# Designing a nanobody against a TusA family sulfurtransferase

The target is a sulfurtransferase TusA family protein from Gammaproteobacteria.

Target sequence: MTTPDGTPAAGIAPDFDRTLDVRAMNCPLPILRTKAEFARMQVGQVLKVVFQQAEYVRELEMFARQTGNRVVRNGPEDDHHAAWIQKA

Starting nanobody, numbered sequentially: QVQLVESGGGLVQPGGSLRLSCAASGFTLTSFNMYWVRQAPGKGPEWLSHMSISGKTIKYTDSVKGRFTISRDNAKNTLYLQMNSLKPDDTAVYYCVAENISSTNGKYWGQGTQVTVSS

Co-folded model of the target and the binder:
Amino acid sequence: MTTPDGTPAAGIAPDFDRTLDVRAMNCPLPILRTKAEFARMQVGQVLKVVFQQAEYVRELEMFARQTGNRVVRNGPEDDHHAAWIQKA
Amino acid sequence: QVQLVESGGGLVQPGGSLRLSCAASGFTLTSFNMYWVRQAPGKGPEWLSHMSISGKTIKYTDSVKGRFTISRDNAKNTLYLQMNSLKPDDTAVYYCVAENISSTNGKYWGQGTQVTVSS
């Protein structure tokens, strides 16, 4: 498995345990759904969030900081973006 | 119902080539993110290559860039990994992985195929 800190030797992206696609959602649903998924996860597990606008990574980073979780990687994927958020 | 079956592994000398196949059933390859992952003895898994759903994003980890090529044949619903210039360090079990980004638990692994690079 890719390490939680995204160590490059483990591959092209961190592994993930769950995926949440928020591309078709309007504010505030992406953050609410992200919270709901984390409530169902164990510490150390990684949620992959798929979103349309690259700028939304700031909202995810703020959410992670405020909830004690960590965005371990983000980047483009197809015509959209993904972020990997680890539950702390 | 989702099934992935890897094949094409075997014993090859350093510098040689192999083409791995991953036959998919229960879904259409072009609807999922597809990956190749390997696990060498005593090591954690290494995520080698990614082909996005559209096929427009293709990524490789540095250790295989220029030597390995991911591709797919939509008519056969099969993913491939062409492996050239093989090295002893490439010895591992190779898996294909399918990800349905629209499902929270939509990640599926094949059974793996062994690749051994040795003189």

Every structure and binding outcome here comes from computation, and none has been measured.

## 1. S54→D, E99→Y and I101→G

Do these substitutions make the binder stick better to the target?

No, predicted binding is far worse, with no reliable pose. Binder S54 hydrogen-bonds to target D78, where aspartate probably meets repulsion. Also replaced are E99, which forms a salt bridge with target K48, and I101, which rests against target T19 and V50. No substitution can be blamed alone.

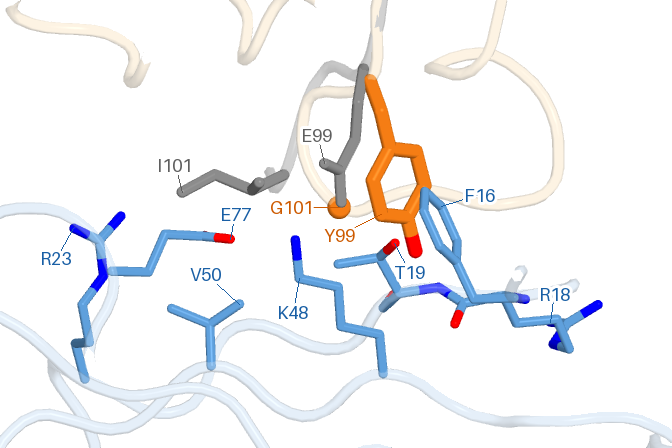
E99→Y and I101→G overlaid on the earlier pose near target T19, K48 and V50, with old side chains gray, new ones orange and target residues blue. The close-ups each come from a single predicted structure, whose polar contacts are dashed; the text goes by what most predictions agree on, which may be fewer bonds.

## 2. T57→I

Does T57→I weaken or strengthen the association?

It weakens the predicted association greatly, leaving the pose uncertain. In CDR2, binder T57 hydrogen-bonds to the backbone of target D78. Isoleucine's side chain cannot, which may contribute.

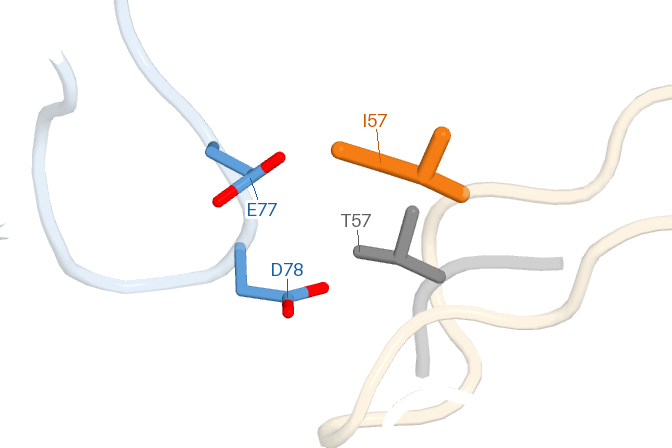
T57→I beside target E77 and D78.

## 3. N100→Y

The N100→Y variant and the best design so far bind about equally: true or false?

False; the variant is predicted to bind far worse and has no dependable placement. Binder N100 makes no steady target contact, so the contacts offer no explanation. Tyrosine might disturb the shape of CDR3.

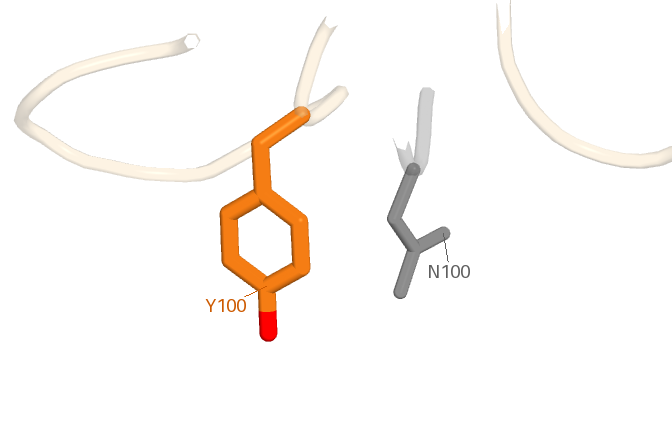
N100→Y, with no target residue close enough to draw.

## 4. N105→F

Does N105→F gain or lose affinity?

It gains predicted affinity and becomes the best design so far. In CDR3, binder N105 only grazes target D17 and R18, whereas phenylalanine packs against R18, as binder T104 now does too. Aromatic rings suit arginine's flat, charged end, which plausibly outweighs lost contacts with target I12 and P76.

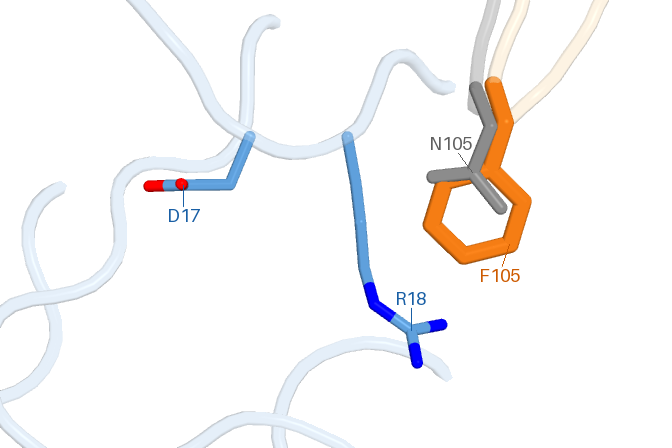
N105→F beside target D17 and R18.

## 5. T57→N

Does T57→N help the binder hold the target?

No, modelled binding is much worse, and no convincing pose emerges. Binder T57 only brushes target D78 in the best design so far, and asparagine remains polar, so the contacts leave this drop unexplained.

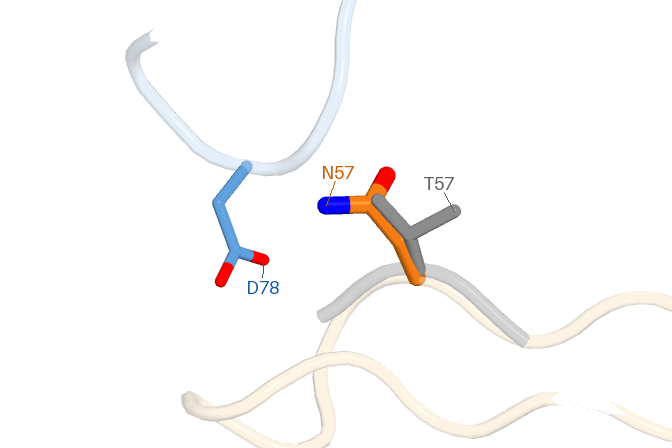
T57→N overlaid on the earlier pose beside target D78.

## 6. T104→G

Is the association stronger or weaker with T104→G?

It is predicted to be far weaker, with the binder's position unresolved. Binder T104 leans on target R18 and forms a backbone-to-backbone hydrogen bond with target T19. Glycine removes the packing surface and may make this backbone too flexible to pair well.

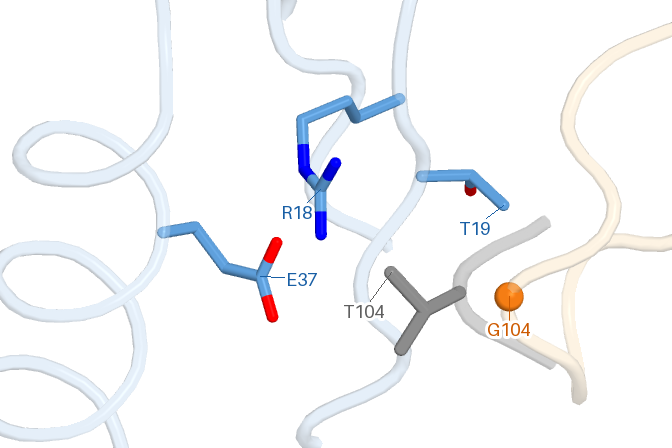
T104→G near target R18, T19 and E37.

## 7. F105→S

Is it true that F105→S leaves binding about the same?

No, predicted binding falls sharply, and no trustworthy pose remains. Serine is probably too small to replace the binder's ring against target R18.

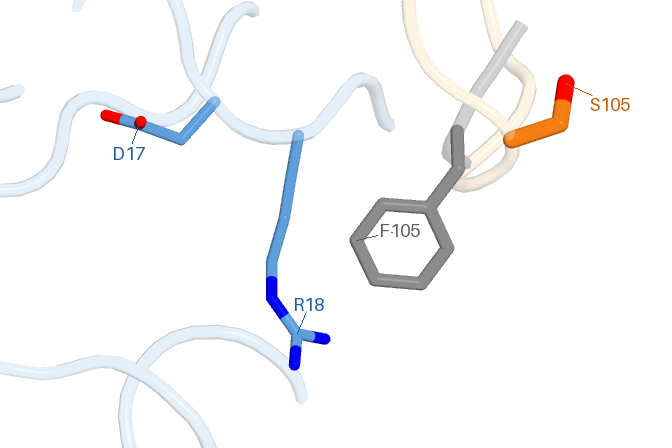
F105→S overlaid on the earlier pose near target D17 and R18.

## 8. F105→Y

Is affinity gained or lost with F105→Y?

Predicted affinity is lost. Tyrosine keeps the packing on target R18 and adds a hydrogen bond to it, while binder W47 and K59 gain contacts with target A10 and I12, respectively. These gains do not explain the decline, though the hydroxyl may be costly to pull out of water.

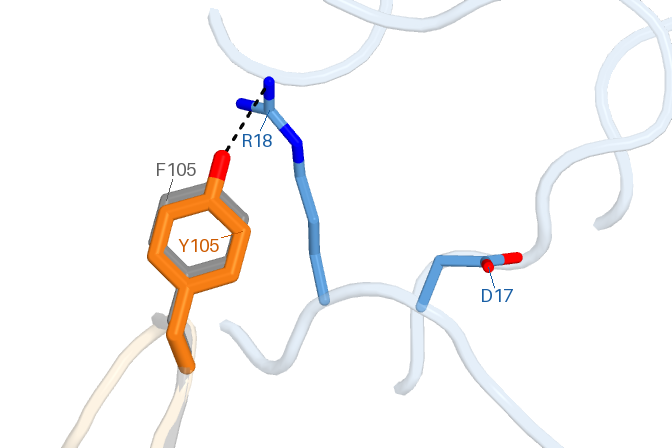
F105→Y beside target D17 and R18.

## 9. S54→K

Does S54→K make the binder stick better?

Yes, predicted binding improves, and this becomes the best design so far. Lysine gives up serine's side-chain hydrogen bond to target D78 but keeps the backbone one, packs against D78 and forms a salt bridge with target D79. Binder K56 also engages D78, and binder H50 regains target I12. Positive charge seems to suit this acidic loop.

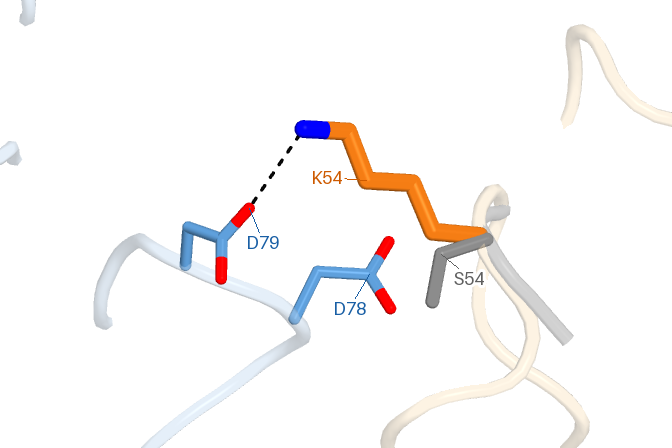
S54→K beside target D78 and D79.

## 10. S52→G, I53→D and F105→S

Do these substitutions weaken or strengthen the association?

They weaken it severely in the prediction, leaving no credible pose. Binder S52 and the backbone of I53 hydrogen-bond to target D78; glycine removes a hydroxyl, and aspartate brings like charge. F105→S was already damaging alone, so the other two are hard to judge.

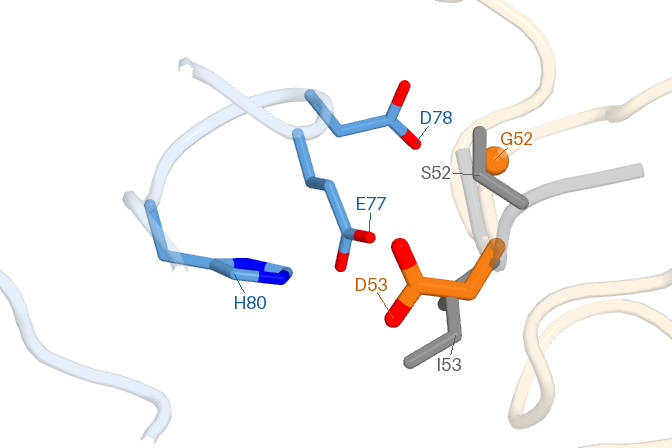
I53→D and S52→G near target E77, D78 and H80.

## 11. K59→D

The K59→D variant binds about as well as the best design so far: true or false?

True, according to the prediction, and it is not carried forward. Binder K59 packs on target I12 near the like-charged target R73. Aspartate removes that pairing and packs on target G11 and I12, suggesting that charge matters little here.

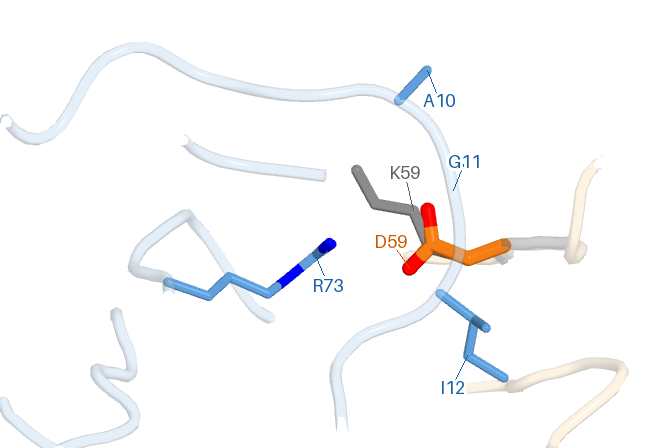
K59→D near target G11, I12 and R73.

## 12. F105→N

Does returning to asparagine with F105→N gain or lose affinity?

It loses predicted affinity. Packing on target R18 fades to a glancing touch, and a new contact between binder W47 and target F16 apparently cannot compensate.

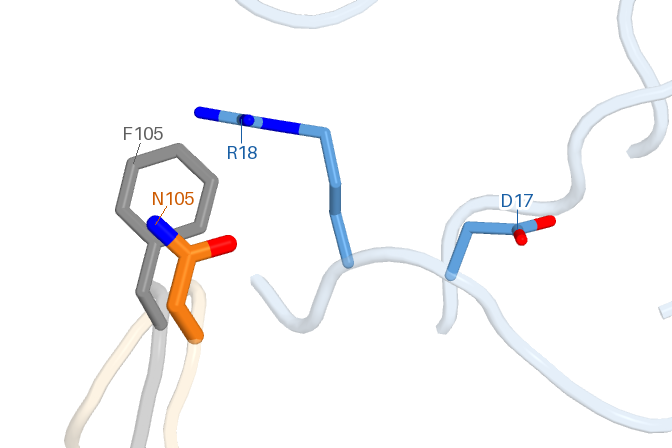
F105→N beside target D17 and R18.

## 13. I53→V, K59→R and S103→P

Do these substitutions improve the binder's grip?

No, computed binding is far worse, with no secure placement. Binder I53 bonds to target D78 through its backbone, K59 packs on target I12, and S103 skims target T19. Valine and arginine are conservative replacements, while proline could distort CDR3 beside binder T104, but the cause is not isolated.

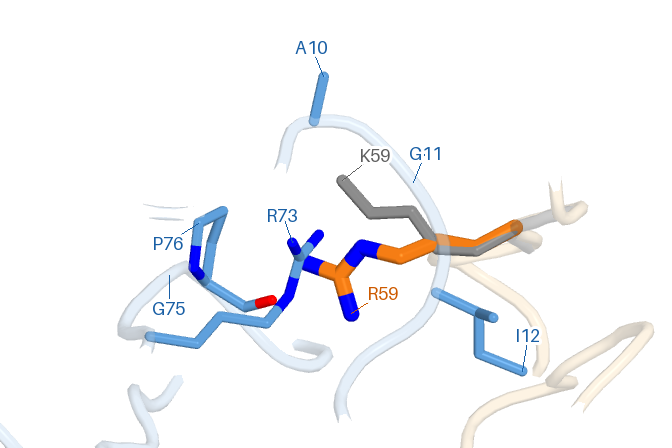
K59→R overlaid on the earlier pose near target I12, R73 and P76.

## 14. I53→A, T57→N and K59→D

Does this combination weaken or strengthen the association?

It strengthens the predicted association and becomes the best design so far. Binder A53 keeps the backbone bond to target D78. N57, like threonine, bonds to D78's backbone and adds packing on target E77, which binder H50 releases. D59 only grazes target G11 and I12. Elsewhere, binder I101 reaches target H80, and binder E99 sits near the like-charged E77.

T57→N alone was harmful in an earlier design and K59→D was neutral, so context seems to matter, and no single substitution earns the credit.

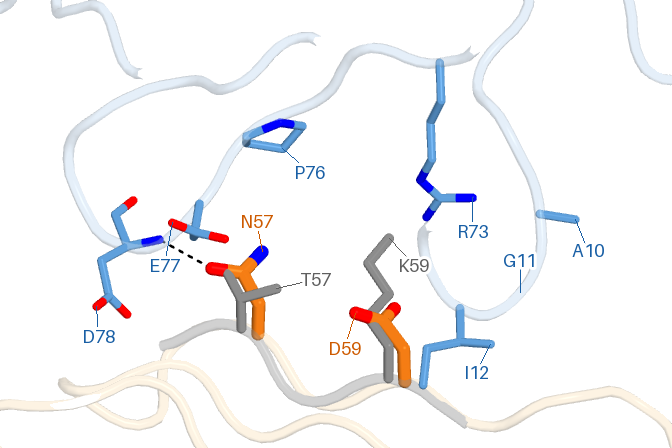
T57→N and K59→D near target I12, R73, E77 and D78.

## 15. Y35→S, S102→D and T104→S

These substitutions leave binding roughly unchanged: true or false?

False; predicted binding is far worse. In CDR1, S35 loses tyrosine's light contacts with target I12, F16 and K48. Binder D102 forms a salt bridge with target R23 but approaches the like-charged target D21. Binder S104 loses threonine's packing on target R18 and backbone bond with target T19. Packing by binder W47, I101 and F105 also slips, suggesting a broad loosening that one salt bridge cannot offset.

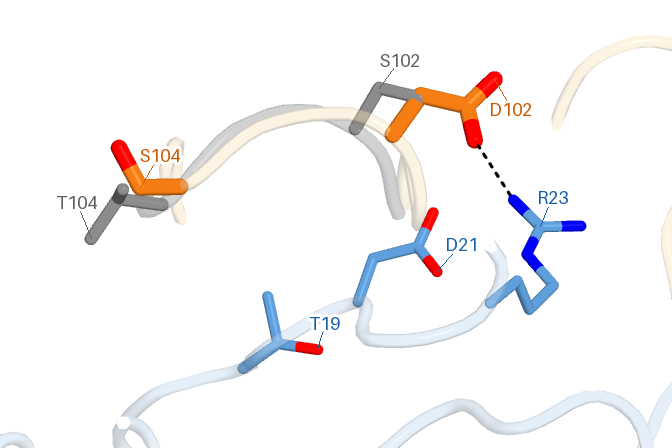
T104→S and S102→D near target T19, D21 and R23, with the old binder overlaid on the new pose.

## 16. Y35→G

Does Y35→G gain or lose affinity?

It loses a great deal of predicted affinity, and the pose becomes doubtful. Binder Y35 touches target I12, F16 and K48 only lightly, so its ring may matter more for filling space or supporting neighboring binder residues.

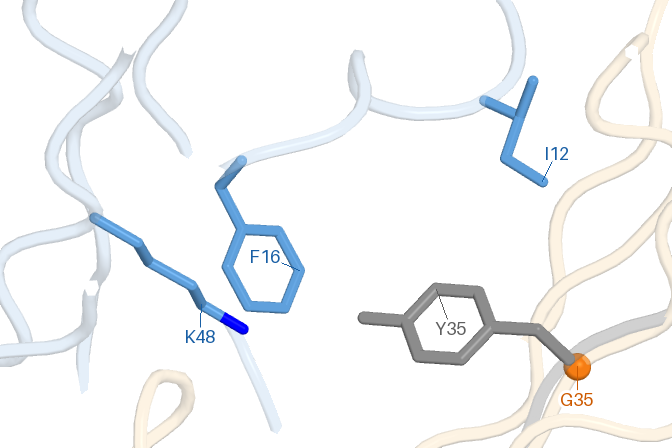
Y35→G overlaid on the earlier pose near target I12, F16 and K48.

## 17. Y35→L

Does Y35→L make the binder stick better?

No, binding is expected to be far worse, with no well-defined pose. Leucine offers hydrophobic bulk toward target I12 and F16, so tyrosine's flat shape or hydroxyl may be what counts.

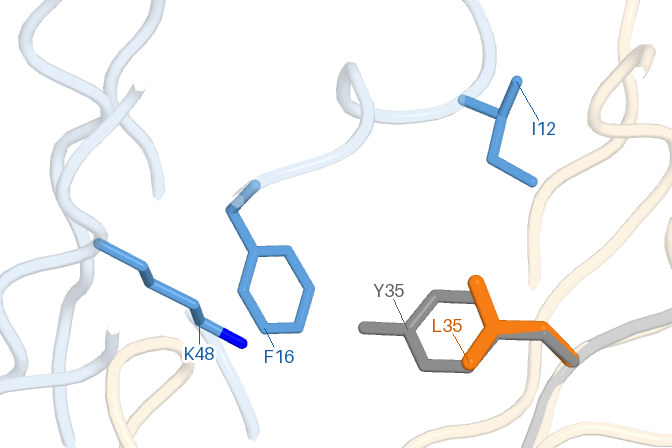
Y35→L overlaid on the earlier pose near target I12, F16 and K48.

## What the target wants from a binder

Design 14 is the best overall, carrying I53→A, S54→K, T57→N, K59→D and N105→F. It has a confidently modelled interface and is predicted to bind far better than the starting nanobody.

Final sequence: QVQLVESGGGLVQPGGSLRLSCAASGFTLTSFNMYWVRQAPGKGPEWLSHMSAKGKNIDYTDSVKGRFTISRDNAKNTLYLQMNSLKPDDTAVYYCVAENISSTFGKYWGQGTQVTVSS

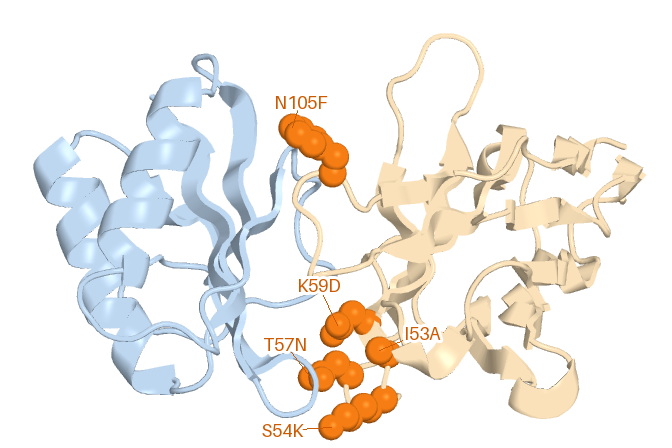
The final complex, with the target pale blue, the binder pale orange and side chains that differ from the start as orange spheres.

The predictions favor hydrogen bonds and positive charge facing the target's acidic E77–D79 stretch. Binder N33 bonds to E77, binder S52, A53, K54, K56 and N57 bond to D78, and both lysines pair with D79.

In CDR3, they favor phenylalanine at 105 against target R18, with T104 pairing along target T19. The best design also keeps charged E99 and K107 opposite target K48 and D15, respectively, and hydrophobic I101 against target V50 and H80. Binder W47 and H50 cover target I12.

The predictions argue against shrinking binder Y35 or T104, placing tyrosine at 100, or replacing F105 with serine, asparagine or even tyrosine. Position 59 accepts either lysine or aspartate, while position 57 disfavors isoleucine and accepts asparagine only alongside other changes.